# Minibinder design against Geobacteraceae ribonuclease P protein component

Target sequence: MTCGFPKEERLLKRPDFISLSAGGKKFPSSNFLVIVRKNHLGHPRVGLTVSRKVGNAVVRNRVKRLIREFFRMNKSLFDEADHSIIAKPGASHLDFRTVSAELVKVLSRAHAKL

Starting binder: QFDIENFDPVAFAAQGGAAKAAHYPFEFDVDEDEEFSGEEKAAEDRRLQLNTRAIMAYSDMIEEEEALLQQ

Structure prediction before any mutation:
């Protein structure tokens, strides 16, 4: 029984991020941009990218934690696809509720186009 | 004719659309335990930065143009 965000559900390799950025579909929102491409893995993979303009390492790590928590609690909202979630500078001051609401909307738009 | 969904950052850069890379404006949450050479890793980092910068710049350009049309 796996709770959380195991390695098999993470996009962790530079070539995978590169390939996804080139060929994936891009869905912007106010504070995020999500790149999505169908995979054949039977489960989602999620990679995190944070603009350095978000803040220092403490602030950037907080934003990453919020996105990871969103994924852990909302796995059913993710497609059988590779996802790269890019946090824009405005994400620095968001709470979990705001992050969640925005990502739900973006993921819904992405799902409609897959 | 242009949309962000299908934007191709590689083609954009090949047409001279990318500015010189002076630094890494993005942090990618990658596994640093990879056994690639330093040169190969650096080349991959440059590609990631270029692609991501191009995507964000194009997205910002569309957003700014839409905002001006609302004035």
């Amino acid at each position: 029984m796996t709770c959380g965000f195991p390695k098999e559900e993470r996009l962790l390799k530079r070539p995978d991020f590169i390939s996804l950025s080139a060929g994936g579909k891009k869905f912007p929102s106010s504070n995020f941009l999500v790149i999505v491409r169908k995979n054949h893995l039977g489960h989602p993979r999620v990679g995190l990218t944070v603009s350095r303009k978000v803040g220092n390492a403490v602030v950037r790590n907080r934003v990453k934690r919020l996105i990871r928590e969103f994924f852990r609690m909302n796995k059913s909202l993710f497609d059988e696809a590779d996802h790269s979630i890019i946090a824009k500078p405005g994400a620095s001051h968001l709470d979990f509720r705001t992050v969640s609401a925005e990502l739900v909307k973006v993921l819904s738009r992405a799902h409609a186009k897959l | 004719q242009f949309d962000i969904e299908n934007f191709d950052p590689v083609a954009f850069a090949a047409q001279g659309g990318a500015a010189k890379a002076a630094h890494y404006p993005f942090e990618f949450d990658v596994d640093e335990d990879e056994e690639f050479s330093g040169e190969e890793k650096a080349a991959e980092d440059r590609r990631l930065q270029l692609n991501t910068r191009a995507i964000m710049a194009y997205s910002d350009m569309i957003e700014e143009e839409e905002a001006l049309l609302q004035q």

All structures and effects described here came from computational prediction and may not reflect real binding.

## Round 1: D29→E + E44→Q + R47→K

Put simply, D29→E + E44→Q + R47→K left predicted binding about where it was, so the starting design remained the current lead. The longer E29 kept the loop's salt bridges to target R10 and R68 but lost the one to K64. On the binder's third helix, Q44 and K47 touched the same residues as their predecessors, suggesting tolerance for similar side chains.

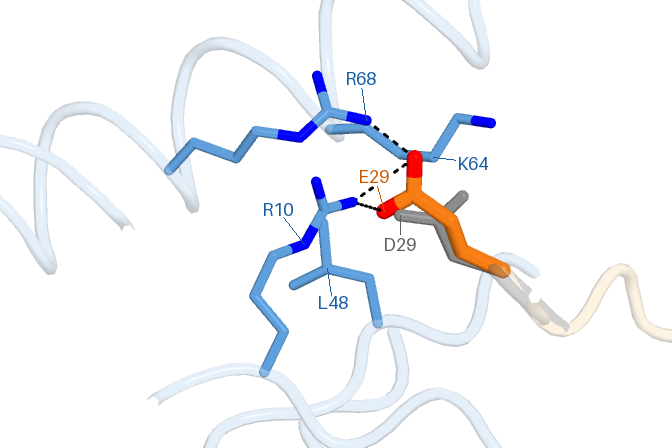
D29→E near target R10, L48, K64 and R68, with the old side chain gray, the new one orange and target residues blue. Only one of the repeated predictions is pictured each time, with dashes for its possible hydrogen bonds; the text goes by what most predictions agree on, which may be fewer bonds.

## Round 2: E32→L + D45→N

E32→L + D45→N appeared detrimental to predicted binding and was dropped. Both acids, one in a loop and one in the third helix, had formed salt bridges with target R14. Their neutral replacements only rested against it, and the binder shifted position. Leaving this arginine without those charge partners was a plausible cost.

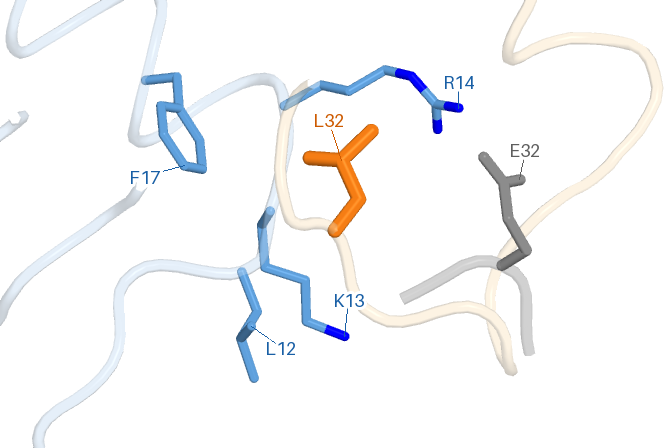
E32→L near target R14 and F17, with the old binder laid onto the new pose.

## Round 3: P9→F + D31→L

The P9→F + D31→L variant was predicted to be a far worse binder than the current lead. In the first helix, F9 lost the proline's contact with target A22. In the loop, L31 kept its backbone hydrogen bond to target L12 but could not replace the salt bridge to K7. Binder E5 also lost its backbone bond to target K26, so the damage may have spread.

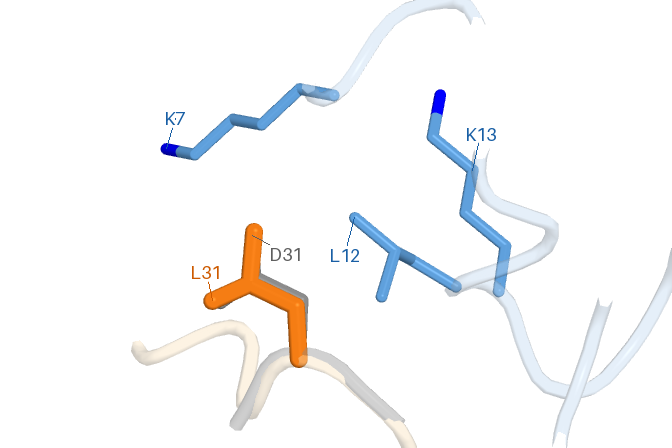
D31→L near target K7, L12 and K13.

## Round 4: V30→A + E44→L

The modelled complex with V30→A + E44→L was likely no tighter or looser than with the current lead, which stayed. The smaller A30 lost the loop's contacts with target L12 and F17, retaining only R14. L44 still lay against target R14 and I18, while binder F36 picked up target P15. Losses and gains may have cancelled.

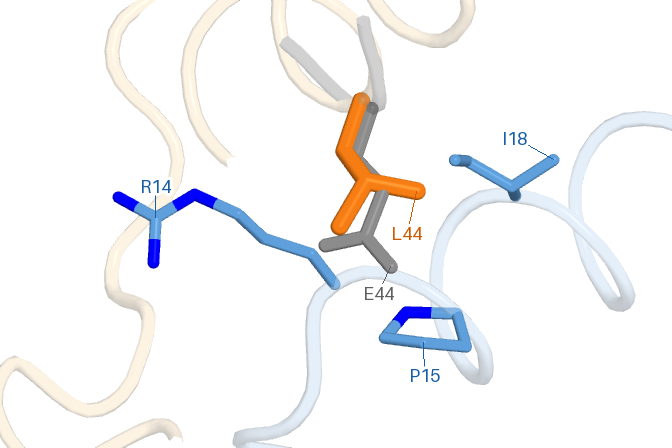
E44→L near target R14, P15 and I18.

## Round 5: F26→E + E44→D

In predicted binding, F26→E + E44→D put the binder roughly on par with the current lead, and neither change was kept. F26, in the binder's strand, had covered target T49, S51 and I86. E26 instead hydrogen-bonded to S51 and touched K53 and P89, while binder E27 moved its backbone bond from target V50 to R52. This rearrangement may have compensated for the missing ring. D44 still touched target R14 and I18.

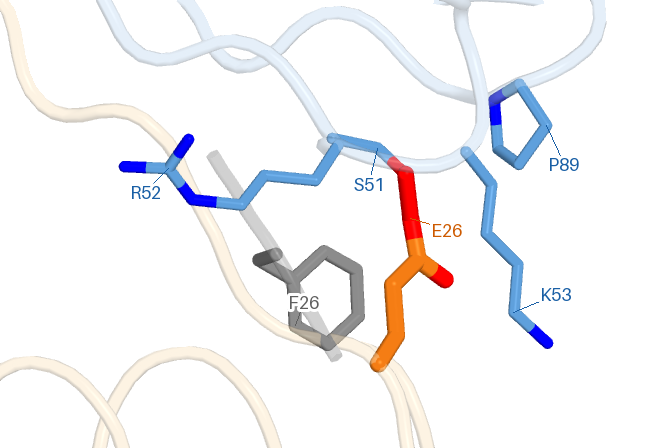
F26→E near target S51, K53 and P89, with the old binder laid onto the new pose.

## Round 6: I4→E + Y24→Q + F26→H

Put simply, I4→E + Y24→Q + F26→H made the binder stick far less tightly in the prediction, and no reliable placement emerged. I4 had leaned on target K26 and P28, whereas Y24 had no steady contact. Making positions 4 and 26 polar together may have removed too much hydrophobic contact, though no single change could be blamed.

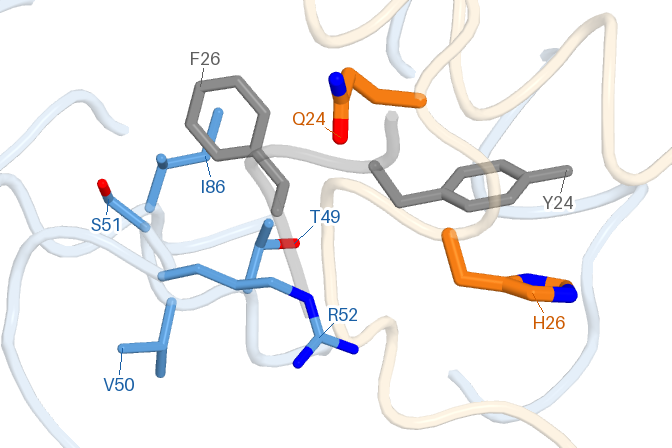
F26→H and Y24→Q near target T49, S51 and I86, with the variant laid onto the earlier pose.

## Round 7: P25→S + D29→E + K41→R

P25→S + D29→E + K41→R appeared beneficial to predicted binding, and this variant became the current lead. Just before the strand, S25 kept the backbone bond to target R52 and added another hydrogen bond and close contact with it. E29 retained only target R68 among its salt bridges, and R41, like the lysine, sat near the like-charged target R14. The extra hold on R52 was a plausible source of the gain, but was not tested alone.

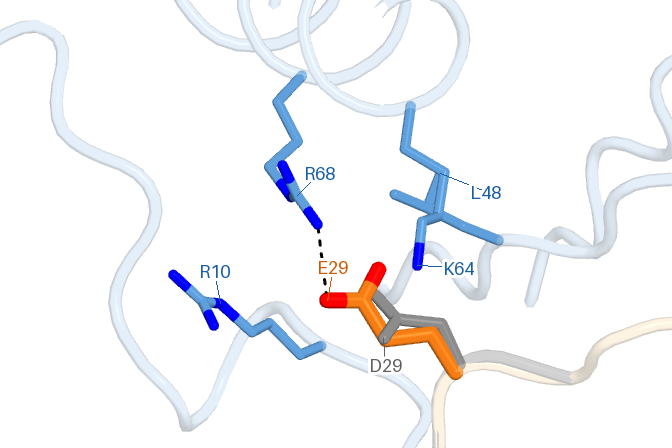
D29→E near target R10, L48, K64 and R68.

## Round 8: F28→D + L48→I + E63→Y

The F28→D + L48→I + E63→Y variant was computed to bind far worse than the current lead. The strand's F28 had lain against target F17 and T49; D28 only hydrogen-bonded to T49, giving up the aromatic contact. In the third helix, I48 kept the leucine's partners, but Y63 lost a salt bridge to target K88. Either loss could have contributed.

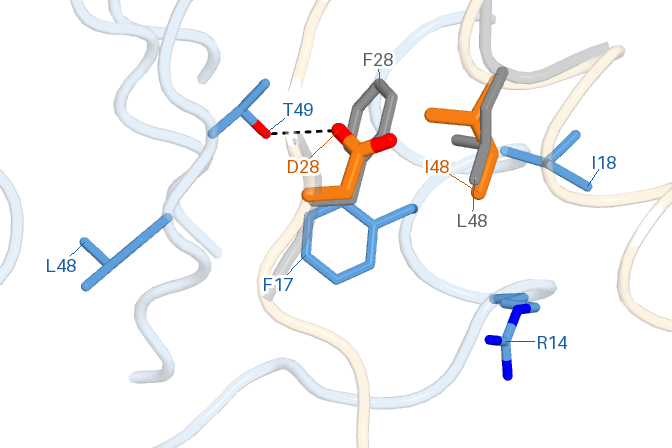
L48→I and F28→D near target R14, F17, I18 and T49.

## Round 9: I4→L + D33→E + E44→L

The modelled complex with I4→L + D33→E + E44→L was likely tighter, making this variant the current lead. L4 preserved the contacts with target K26 and P28, and position 33 still had no steady partner. L44 offered a hydrophobic surface to target I18, and binder E5 gained a salt bridge to target K25. Since E44→L had brought no net gain in round 4, its share remained uncertain.

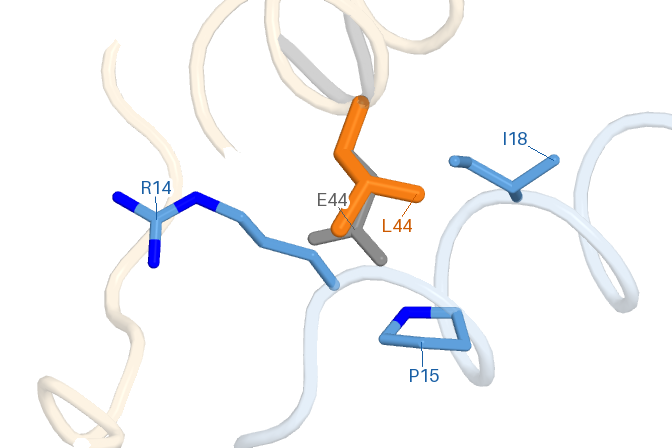
E44→L near target R14, P15 and I18.

## Round 10: F7→D + R47→W

In predicted binding, F7→D + R47→W made the binder far inferior to the current lead. D7 lost the hydrogen bond that F7 had made with target K26, and nearby binder E5 let go of target K26, F27 and K113. W47 touched target I18 just as arginine had. The phenylalanine may therefore have helped hold the N-terminal loop in place.

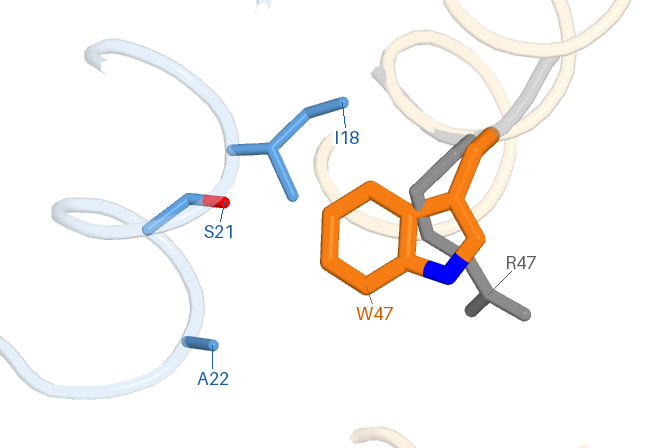
R47→W near target I18, S21 and A22.

## Round 11: L4→P + D31→N + E33→D

Put simply, L4→P + D31→N + E33→D was expected to make the binder stick less tightly than the current lead. P4 only grazed target K26 and lost P28. The uncharged N31 kept its backbone bond to target L12 but, like L31 earlier, lost the K7 salt bridge. Position 33 remained without steady contact, so the other two changes were likelier causes.

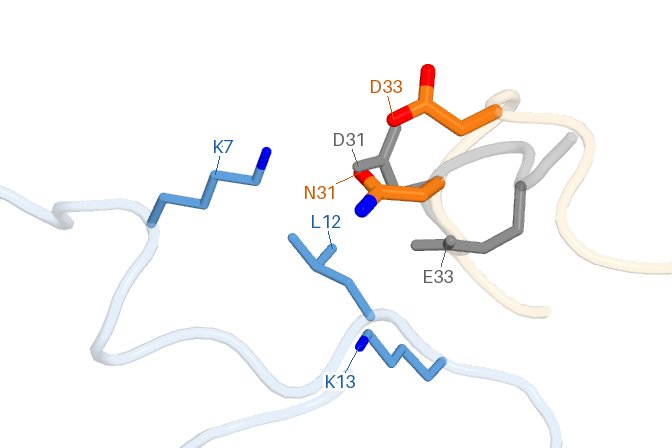
D31→N and E33→D near target K7, L12 and K13.

## Round 12: E5→P + V30→A + L44→I

E5→P + V30→A + L44→I appeared detrimental to predicted binding, and the current lead stood. E5 had formed salt bridges with target K25 and K113 and a backbone bond with K26. Proline, lacking both a charge and a backbone NH, made no steady contact. A30 again lost target L12 and F17, while I44 matched the leucine's contacts. Because V30→A had been tolerated in round 4, suspicion fell mainly on P5.

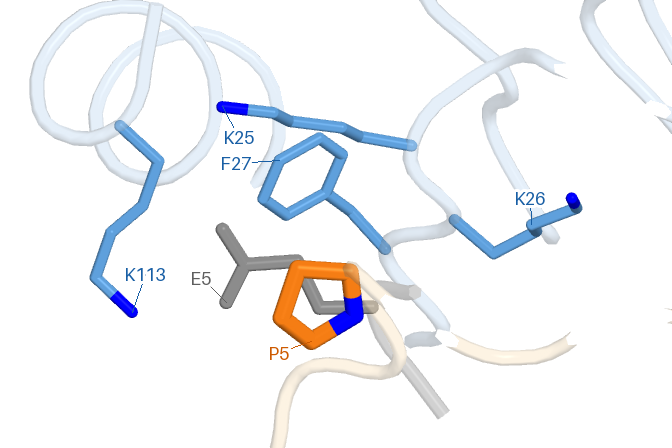
E5→P near target K25, K26, F27 and K113.

## Round 13: H23→V + E27→Q + L48→F

The H23→V + E27→Q + L48→F variant was predicted to bind far worse than the current lead. In the strand, neutral Q27 lost the salt bridges to target R60 and K64, and its backbone bond moved from V50 to R52. V23 lost contact with target K53, while F48 added target T49. A similar strand shift had been tolerated in round 5, so the shift alone probably did not explain the drop.

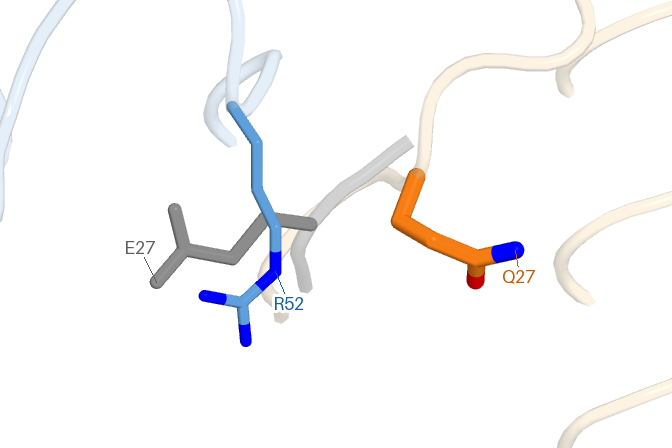
E27→Q near target R52, with the old binder laid onto the new pose.

## Round 14: F28→L + N51→D + I55→A

The modelled complex with F28→L + N51→D + I55→A was likely far looser than with the current lead. L28 still reached target F17 and T49. In the third helix, however, D51 lost the hydrogen bond to target S21, and A55 scarcely met the target where isoleucine had touched S21, K26 and L33. Binder E5 also lost contacts, suggesting that this helix helped support the N-terminal loop.

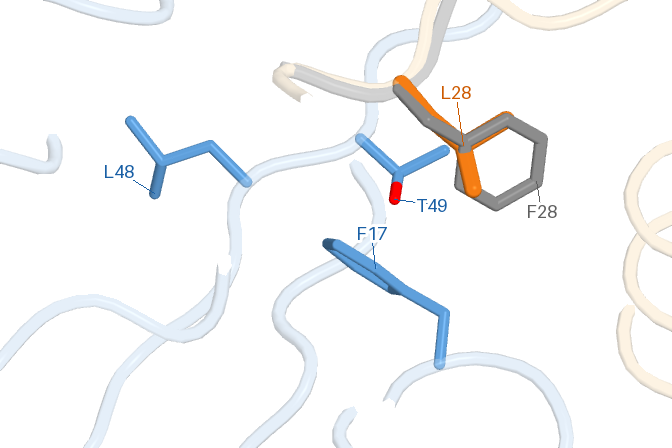
F28→L near target F17, L48 and T49.

## Round 15: E27→W + R47→W + N51→H

In predicted binding, E27→W + R47→W + N51→H left the binder far inferior to the current lead, with no dependable placement on the target. Tryptophan could not reproduce E27's salt bridges to target R60 and K64. The other changes put rings beside target I18 and S21, so lost charge and crowding were both possible causes.

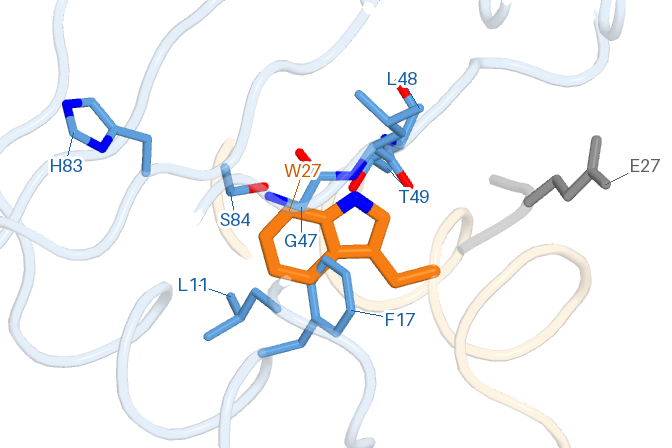
E27→W near target F17, L48 and T49, with the variant laid onto the earlier pose.

## Round 16: S25→Y + F26→D + D45→R

Put simply, S25→Y + F26→D + D45→R was predicted to make the binder stick far less tightly than the current lead, and its position became uncertain. The changes replaced the small serine beside target R52, removed the ring over target I86, and put a positive charge where D45 had paired with target R14. An acid at 26 had been tolerated in round 5, so that charge alone was an unlikely explanation.

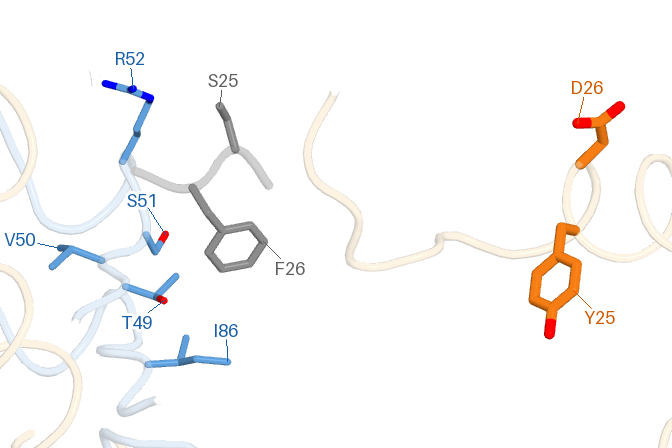
S25→Y and F26→D near target S51, R52 and I86, with the variant laid onto the earlier pose.

## Round 17: N51→L + E65→Y

N51→L + E65→Y appeared beneficial to predicted binding, and both changes were kept. In the third helix, L51 traded a hydrogen bond to target S21 for nonpolar contact with it. Position 65 had no steady target contact before or after. Leucine may have suited this surface and favored the helix, though an indirect effect of Y65 remained possible.

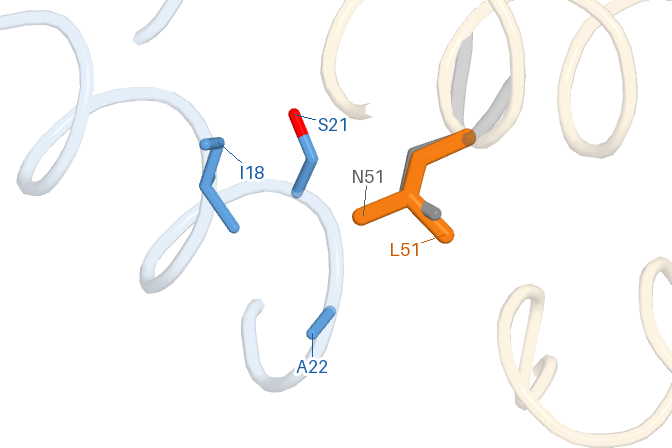
N51→L near target I18, S21 and A22.

## The final design and what the target wants

The best design combined the changes from rounds 7, 9 and 17, and was predicted to bind far better than the start.

Final binder: QFDLENFDPVAFAAQGGAAKAAHYSFEFEVDEEEEFSGEERAALDRRLQLLTRAIMAYSDMIEEYEALLQQ

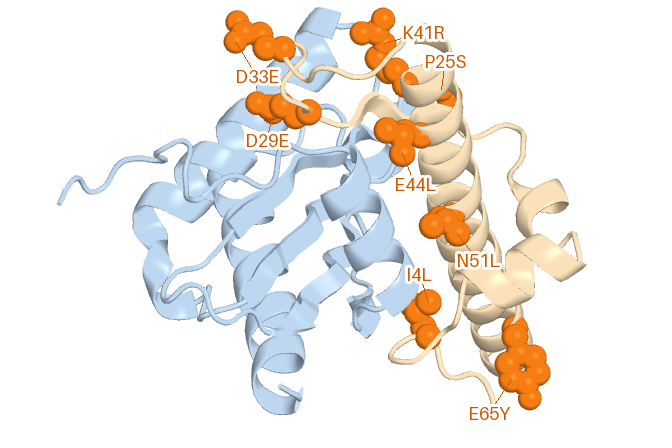
The final complex, with the target pale blue, the binder pale orange and changed side chains as orange spheres.

The predictions favored a binder strand and flanking loops that paired with the backbone at target L12, L48, V50 and R52. Along this stretch they favored a small polar S25, an aromatic F28 against target F17, and acids at 27, 29 and 31 facing target R60/K64, R68 and K7. Position 26 kept phenylalanine, although glutamate was tolerated with a rearrangement.

On the third helix, the favored pattern was aliphatic side chains at 44, 48, 51 and 55 along target R14, F17, I18 and S21, with D45 pairing with R14. Position 44 accepted varied chemistry. The N-terminal loop did best with leucine or isoleucine at 4, E5 between target K25 and K113, and F7.

Since changes came in groups, individual effects remained inferences. The predictions argued against removing the acids at 27, 31 and 45, placing proline at 4 or 5, and stripping the large hydrophobic side chains from 7, 28 or 55.